# Fitting a minibinder to an actinomycete glutamine amidotransferase

The target was a glutamine amidotransferase from Actinomycetes, possibly one domain of the full protein.

Target sequence: MNGNGRNVAFLVAKEGIEQVELTDPWQAVQDAGATPKLISPESGSVQAYHHLTPGDTFSVDQTAAEADPAQFAALVLPGGVPNGDLLRWQEPARDFVRGFLDTGRPVAVICHGGWILVDVDAVRGRRITSWPSMATDFRNAGADWADEELIVDDTGPFTLISSRKPDDLPRFCEELVRRLDKI

Starting 68-residue binder: MKTVQEQLLERVLEMVPEDKRSVVEEIFNTFFGDNAYLEEVLEEGEFESIEELAEYIKEFIEEREEYR

The target's site included a stretch from Tyr49 to Pro54, a helical patch around Val81, Pro82 and Leu86, and a segment from Trp131 to Ser133, along with Glu15, Glu18 and His112. All structures and binding effects here came from computation rather than experiment.

Every substitution was made in the binder, starting from the running best.

## Trial 1

With tryptophan in place of Phe31 (helix 2) and isoleucine in place of Tyr56 (helix 4), the design ranked far worse. Phe31 had rested against the target's Glu15 and Pro82, while Tyr56 had hydrogen-bonded to the backbone of its Leu52. No reliable pose emerged, leaving crowding by tryptophan and loss of that bond as possible causes.

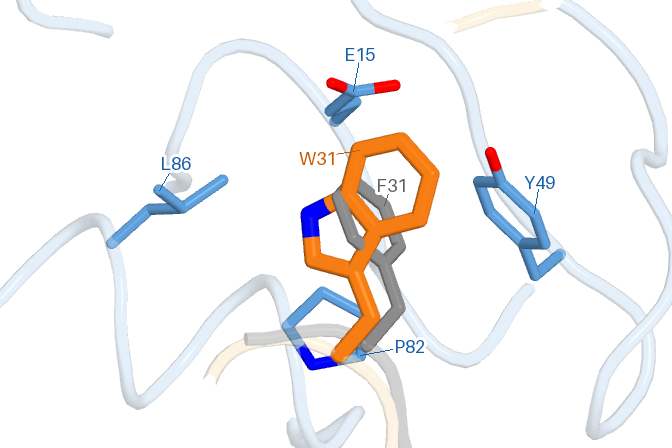
Tryptophan (orange) replacing Phe31 (gray), overlaid on the earlier pose near target Glu15 and Pro82 (blue). In every panel, a dashed line is a polar contact in that particular model; the text follows the consensus of the predictions, so the two can differ.

## Trial 2

Asparagine in place of loop residue Asp34 and phenylalanine in place of Leu38 (helix 3) came out far behind in the prediction. Asp34 had hydrogen-bonded to the target's His112, Trp131 and Ser133, whereas Leu38 had only grazed its Leu52. Removing the charge or adding bulk could explain why the variant found no convincing placement.

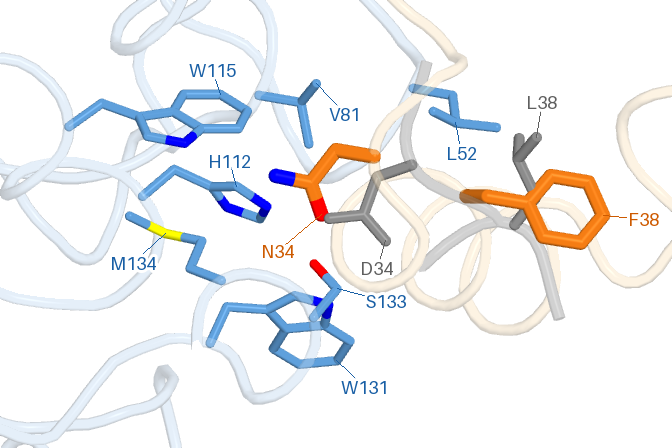
Asn34 and Phe38 overlaid on the earlier pose, with target Leu52, His112, Trp131 and Ser133.

## Trial 3

Histidine in place of Phe32 and serine in place of Glu46, both in loops, gave a far poorer predicted binder. Phe32 had lain against the target's Leu52, and Glu46 had hydrogen-bonded to its His51. The new pose was uncertain, but histidine is more polar than phenylalanine, and serine has less reach than glutamate.

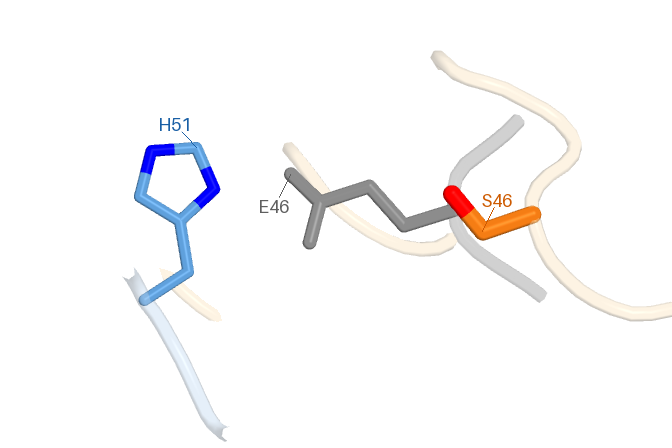
Serine replacing Glu46, overlaid on the earlier pose beside target His51.

## Trial 4

Valine in place of Thr30 (helix 2), tyrosine in place of Glu40 (helix 3) and valine in place of Ile50 (helix 4) ranked better, and all were carried forward. Val30 kept threonine's contact with the target's Leu86 and added its Pro82, plausibly because a methyl suits that nonpolar patch better than a hydroxyl. Tyr40 offered a ring to the target's Trp131, where glutamate had packed, and position 50 made no lasting contact. The target's His51 lost binder Glu46 but gained a hydrogen bond from binder Tyr37. No single substitution could be credited.

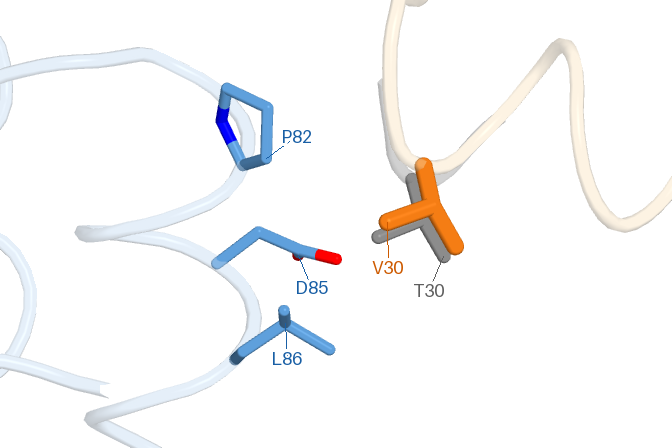
Valine replacing Thr30, with target Pro82, Asp85 and Leu86.

## Trial 5

Serine in place of Glu26 (helix 2) and methionine in place of Ala36 (helix 3) improved the modelled interface, and this became the running best. Alanine had reached only the target's Trp131, while the longer, flexible methionine also covered its Pro132 and Ser133. Position 26 had no steady target contact, so added packing was the likelier, though unisolated, explanation.

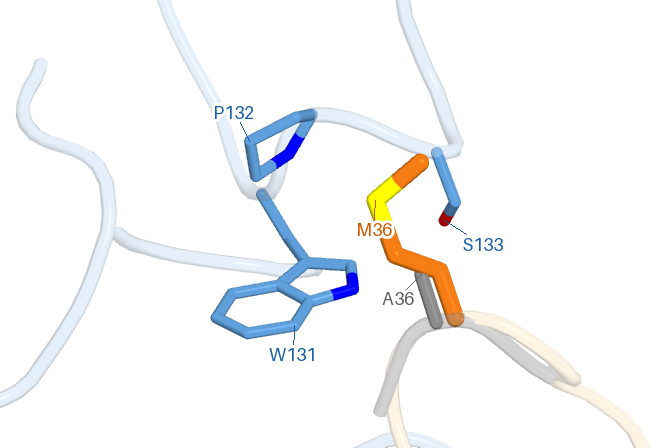
Methionine replacing Ala36, with target Trp131, Pro132 and Ser133.

## Trial 6

Asparagine in place of Val30 and tyrosine in place of Phe31 ranked far worse. Polar Asn30 let go of the target's Leu86 and only brushed its Pro82. Tyr31 gained a hydrogen bond to the target's Glu15 but lost contact with its Tyr49. The new bond apparently could not offset the lost packing.

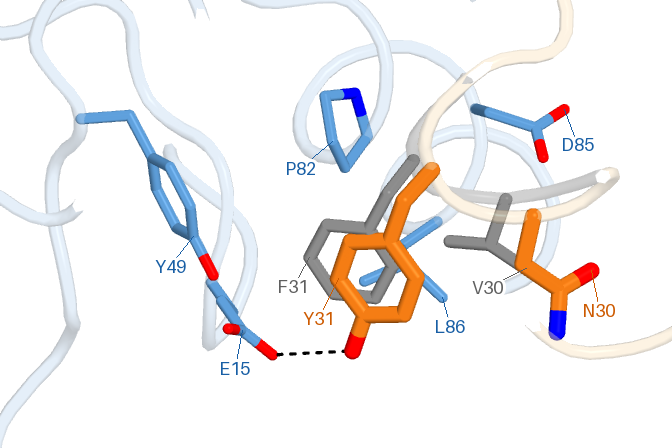
Asn30 and Tyr31, with target Glu15, Tyr49, Pro82 and Leu86.

## Trial 7

Phenylalanine in place of Tyr37 and glutamine in place of Glu44, both in helix 3, came out ahead in the prediction and were kept. Phe37 retained the packing on the target's His51, Leu52, Val81 and Trp131, while giving up hydrogen bonds to its Glu18 and His51. Position 44 also lost its bond to His51, but binder Glu46 regained one. A hydroxyl must shed water to enter an interface, so its bonds may have brought little net benefit.

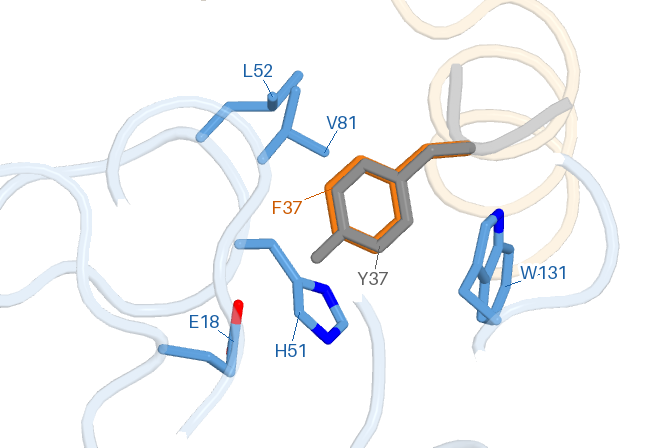
Phenylalanine replacing Tyr37, with target Glu18, His51, Leu52, Val81 and Trp131.

## Trial 8

With tryptophan in place of Asp34 and isoleucine in place of Tyr40, the modelled interface deteriorated sharply. No dependable pose remained. Tryptophan probably could not reproduce aspartate's bonds to the target's His112 and Ser133, and isoleucine offered no flat ring to its Trp131.

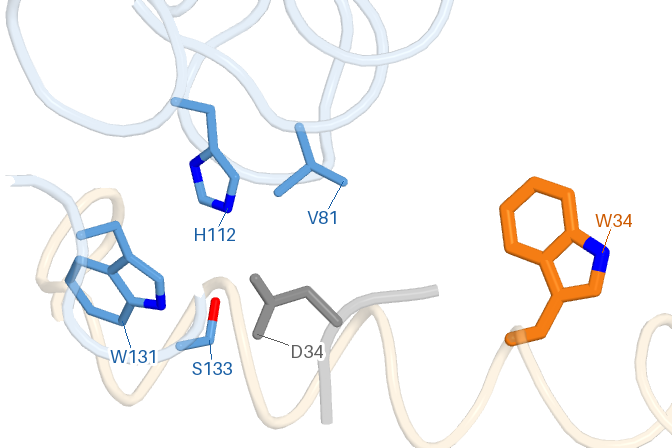
Tryptophan replacing Asp34, overlaid on the earlier pose with target Val81, His112 and Ser133.

## Trial 9

Lysine in place of Leu53 and phenylalanine in place of Tyr56, both in helix 4, ranked far worse. Both original residues had packed against the target's Leu52. The variant could not be placed confidently, perhaps because it brought a charge to that greasy side chain and removed the hydroxyl that bonded to its backbone.

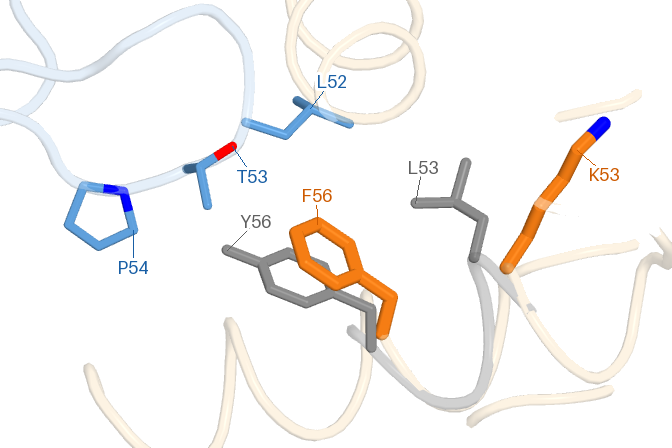
Lys53 and Phe56 overlaid on the earlier pose, with target Leu52, Thr53 and Pro54.

## Trial 10

Glutamate in place of Met36 and tyrosine in place of Phe37 made a poorer predicted binder. Glu36 kept the target's Ser133 but lost its Trp131 and Pro132, surfaces better suited to a nonpolar partner. Tyr37 recovered the bond to the target's Glu18, while binder Leu38 lost its packing on the target's Leu52.

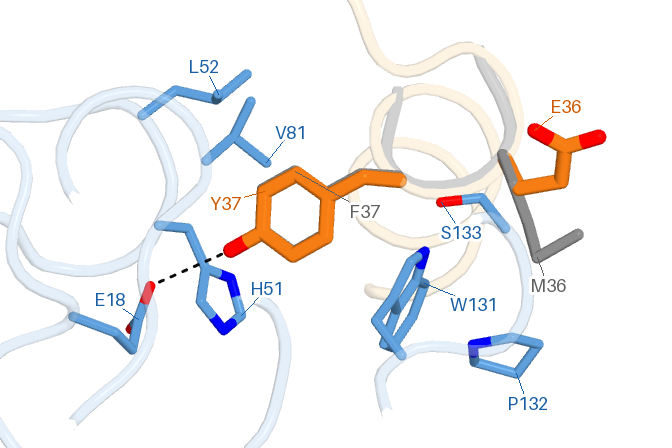
Glu36 and Tyr37, with target Glu18, Trp131, Pro132 and Ser133.

## Trial 11

Leucine in place of Phe37 and valine in place of Phe60 (helix 4) fell far behind in the prediction. Phe37 had bridged the target's His51, Leu52, Val81 and Trp131, and Phe60 had met its Tyr49. The smaller side chains may have left gaps, though no trustworthy pose was available to show this.

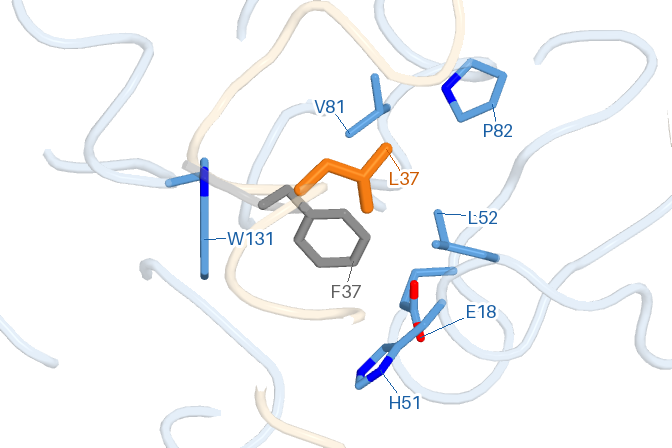
Leucine replacing Phe37, overlaid on the earlier pose with target His51, Leu52, Val81 and Trp131.

## Trial 12

Tyrosine in place of Phe31 and glutamate in place of Tyr40 ranked worse. Tyr31 again bonded to the target's Glu15, Glu40 still touched its Trp131, and binder Asp34 gained a bond to that tryptophan. However, binder Val30 and Leu38 slipped off the target's Pro82 and Leu52, respectively, suggesting again that extra hydrogen bonds did not repay lost packing.

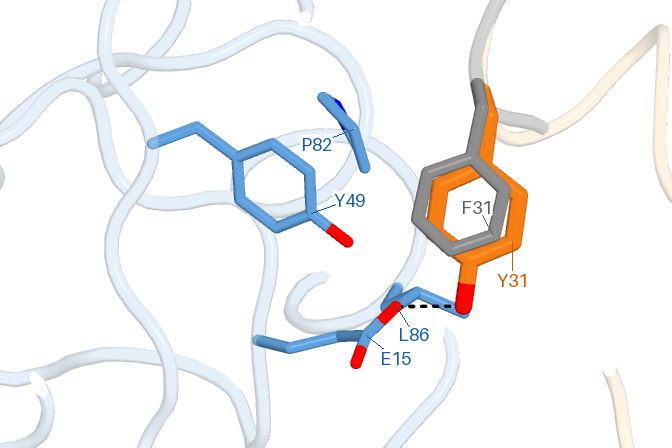
Tyrosine replacing Phe31, with target Glu15, Tyr49, Pro82 and Leu86.

## Trial 13

Leucine in place of loop residue Val16 and glutamate in place of Tyr40 yielded a far poorer predicted binder. Its pose was unresolved. Val16 had made no steady target contact, and Glu40 had sat against the target's Trp131 in earlier designs, so the contacts did not explain a drop this large.

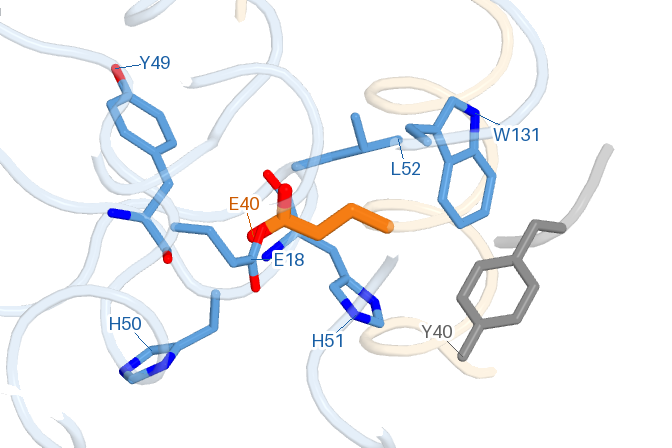
Glutamate replacing Tyr40, overlaid on the earlier pose with target His51, Leu52 and Trp131.

## Trial 14

The design ranked far worse with leucine in place of Asp34 and isoleucine in place of Phe60. No credible pose was found. Leucine resembles aspartate in shape but cannot hydrogen-bond to the target's His112 or Ser133, while isoleucine removed the ring beside its Tyr49. Either loss could have mattered.

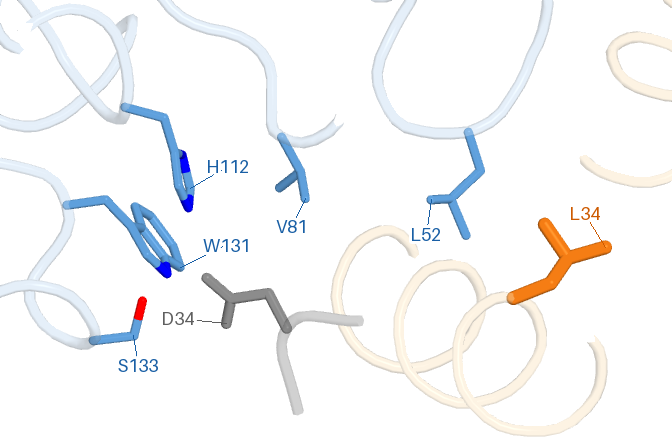
Leucine replacing Asp34, overlaid on the earlier pose with target Val81, His112 and Ser133.

## Trial 15

Glutamine in place of Glu46 and phenylalanine in place of Leu53 made the modelled interface deteriorate greatly. Neutral Gln46 lost the bond to the target's His51 and only skimmed that stretch. Phe53 still met the target's Leu52, but binder Leu38 no longer did, and binder Val30 left the target's Pro82. The larger ring may have shifted the binder's fit.

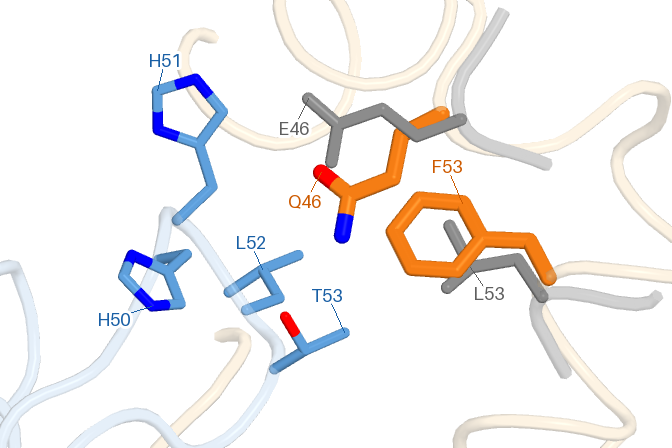
Gln46 and Phe53, with target His50, His51, Leu52 and Thr53.

## Trial 16

Leucine in place of Phe37 and isoleucine in place of Glu46 came out far behind in the prediction. Leu37 kept only the target's Trp131, losing its His51, Leu52 and Val81, which suggested that a ring was needed to span them. Ile46 could not hydrogen-bond to the target's His51 and scarcely reached it. A regained bond from binder Asp34 to the target's Trp131 did not compensate.

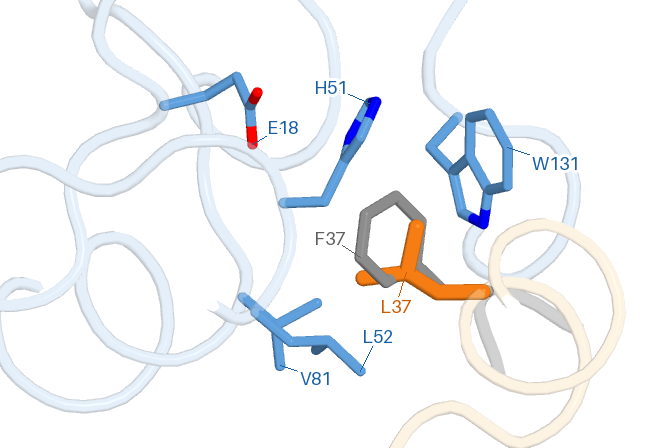
Leucine replacing Phe37, with target His51, Leu52, Val81 and Trp131.

## Trial 17

Threonine in place of Leu38, asparagine in place of Tyr40 and aspartate in place of Glu46 ranked far worse. The original residues had contacted the target's Leu52, Trp131 and His51, respectively. All the replacements were shorter and may have fallen short of those partners, but the pose was too uncertain to tell.

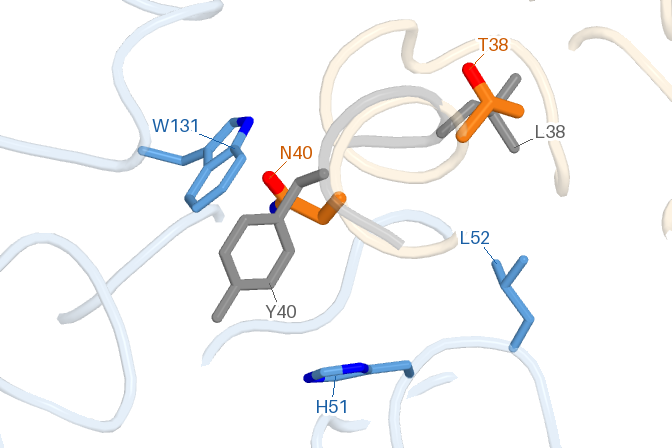
Thr38 and Asn40 overlaid on the earlier pose, with target His51, Leu52 and Trp131.

## Trial 18

Tyrosine in place of Phe37 and leucine in place of Tyr56 produced a far poorer predicted binder. Tyr37 bonded to the target's Glu18 and His51, while binder Glu46 lost hold of that histidine. Leu56 lost the backbone bond to the target's Leu52 and the packing on its Thr53. Since earlier running bests had carried Tyr37, position 56 was the likelier cause.

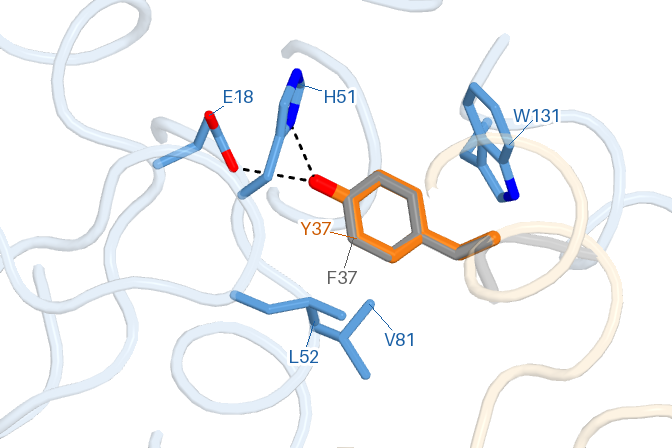
Tyrosine replacing Phe37, with target Glu18, His51, Leu52, Val81 and Trp131.

## What the target wanted from a binder

The best design came from trial 7 and combined Ser26, Val30, Met36, Phe37, Tyr40, Gln44 and Val50. It ranked far better than the start, with a confidently predicted interface.

Final sequence: MKTVQEQLLERVLEMVPEDKRSVVESIFNVFFGDNMFLEYVLEQGEFESVEELAEYIKEFIEEREEYR

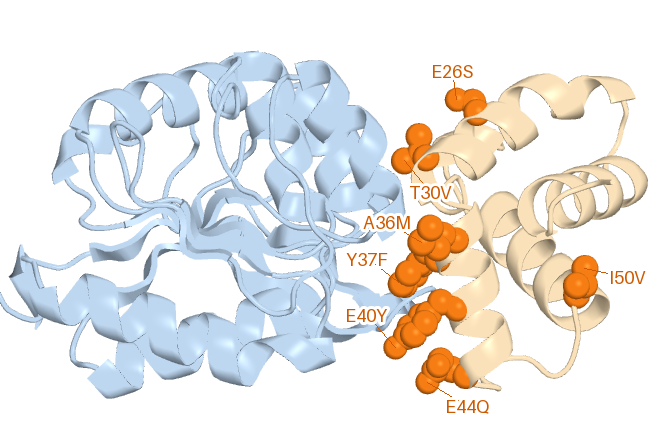
The final complex, with the target pale blue, the binder pale orange and side chains differing from the start as orange spheres.

The predictions favored broad nonpolar packing. Binder Phe37 spanned the target's His51, Leu52, Val81 and Trp131, while binder Phe32, Leu38, Val41 and Leu53 surrounded that leucine. The target's Trp131 suited a long nonpolar side chain at binder position 36 and a ring at 40. Its Pro82 suited valine at 30 and phenylalanine at 31, and its Tyr49 a ring at 60.

They also favored keeping particular polar anchors: binder Asp34 for the target's His112 and Ser133, Tyr56 for the backbone of its Leu52, and Glu46 for its His51. Binder Arg64 formed a salt bridge with the target's Glu15 but was never varied.

Because substitutions always came in groups, these individual preferences remained inferences. The predictions argued against replacing the anchors, shrinking the aromatic rings, putting polar groups on the nonpolar patches, and trading packing for an extra hydrogen bond.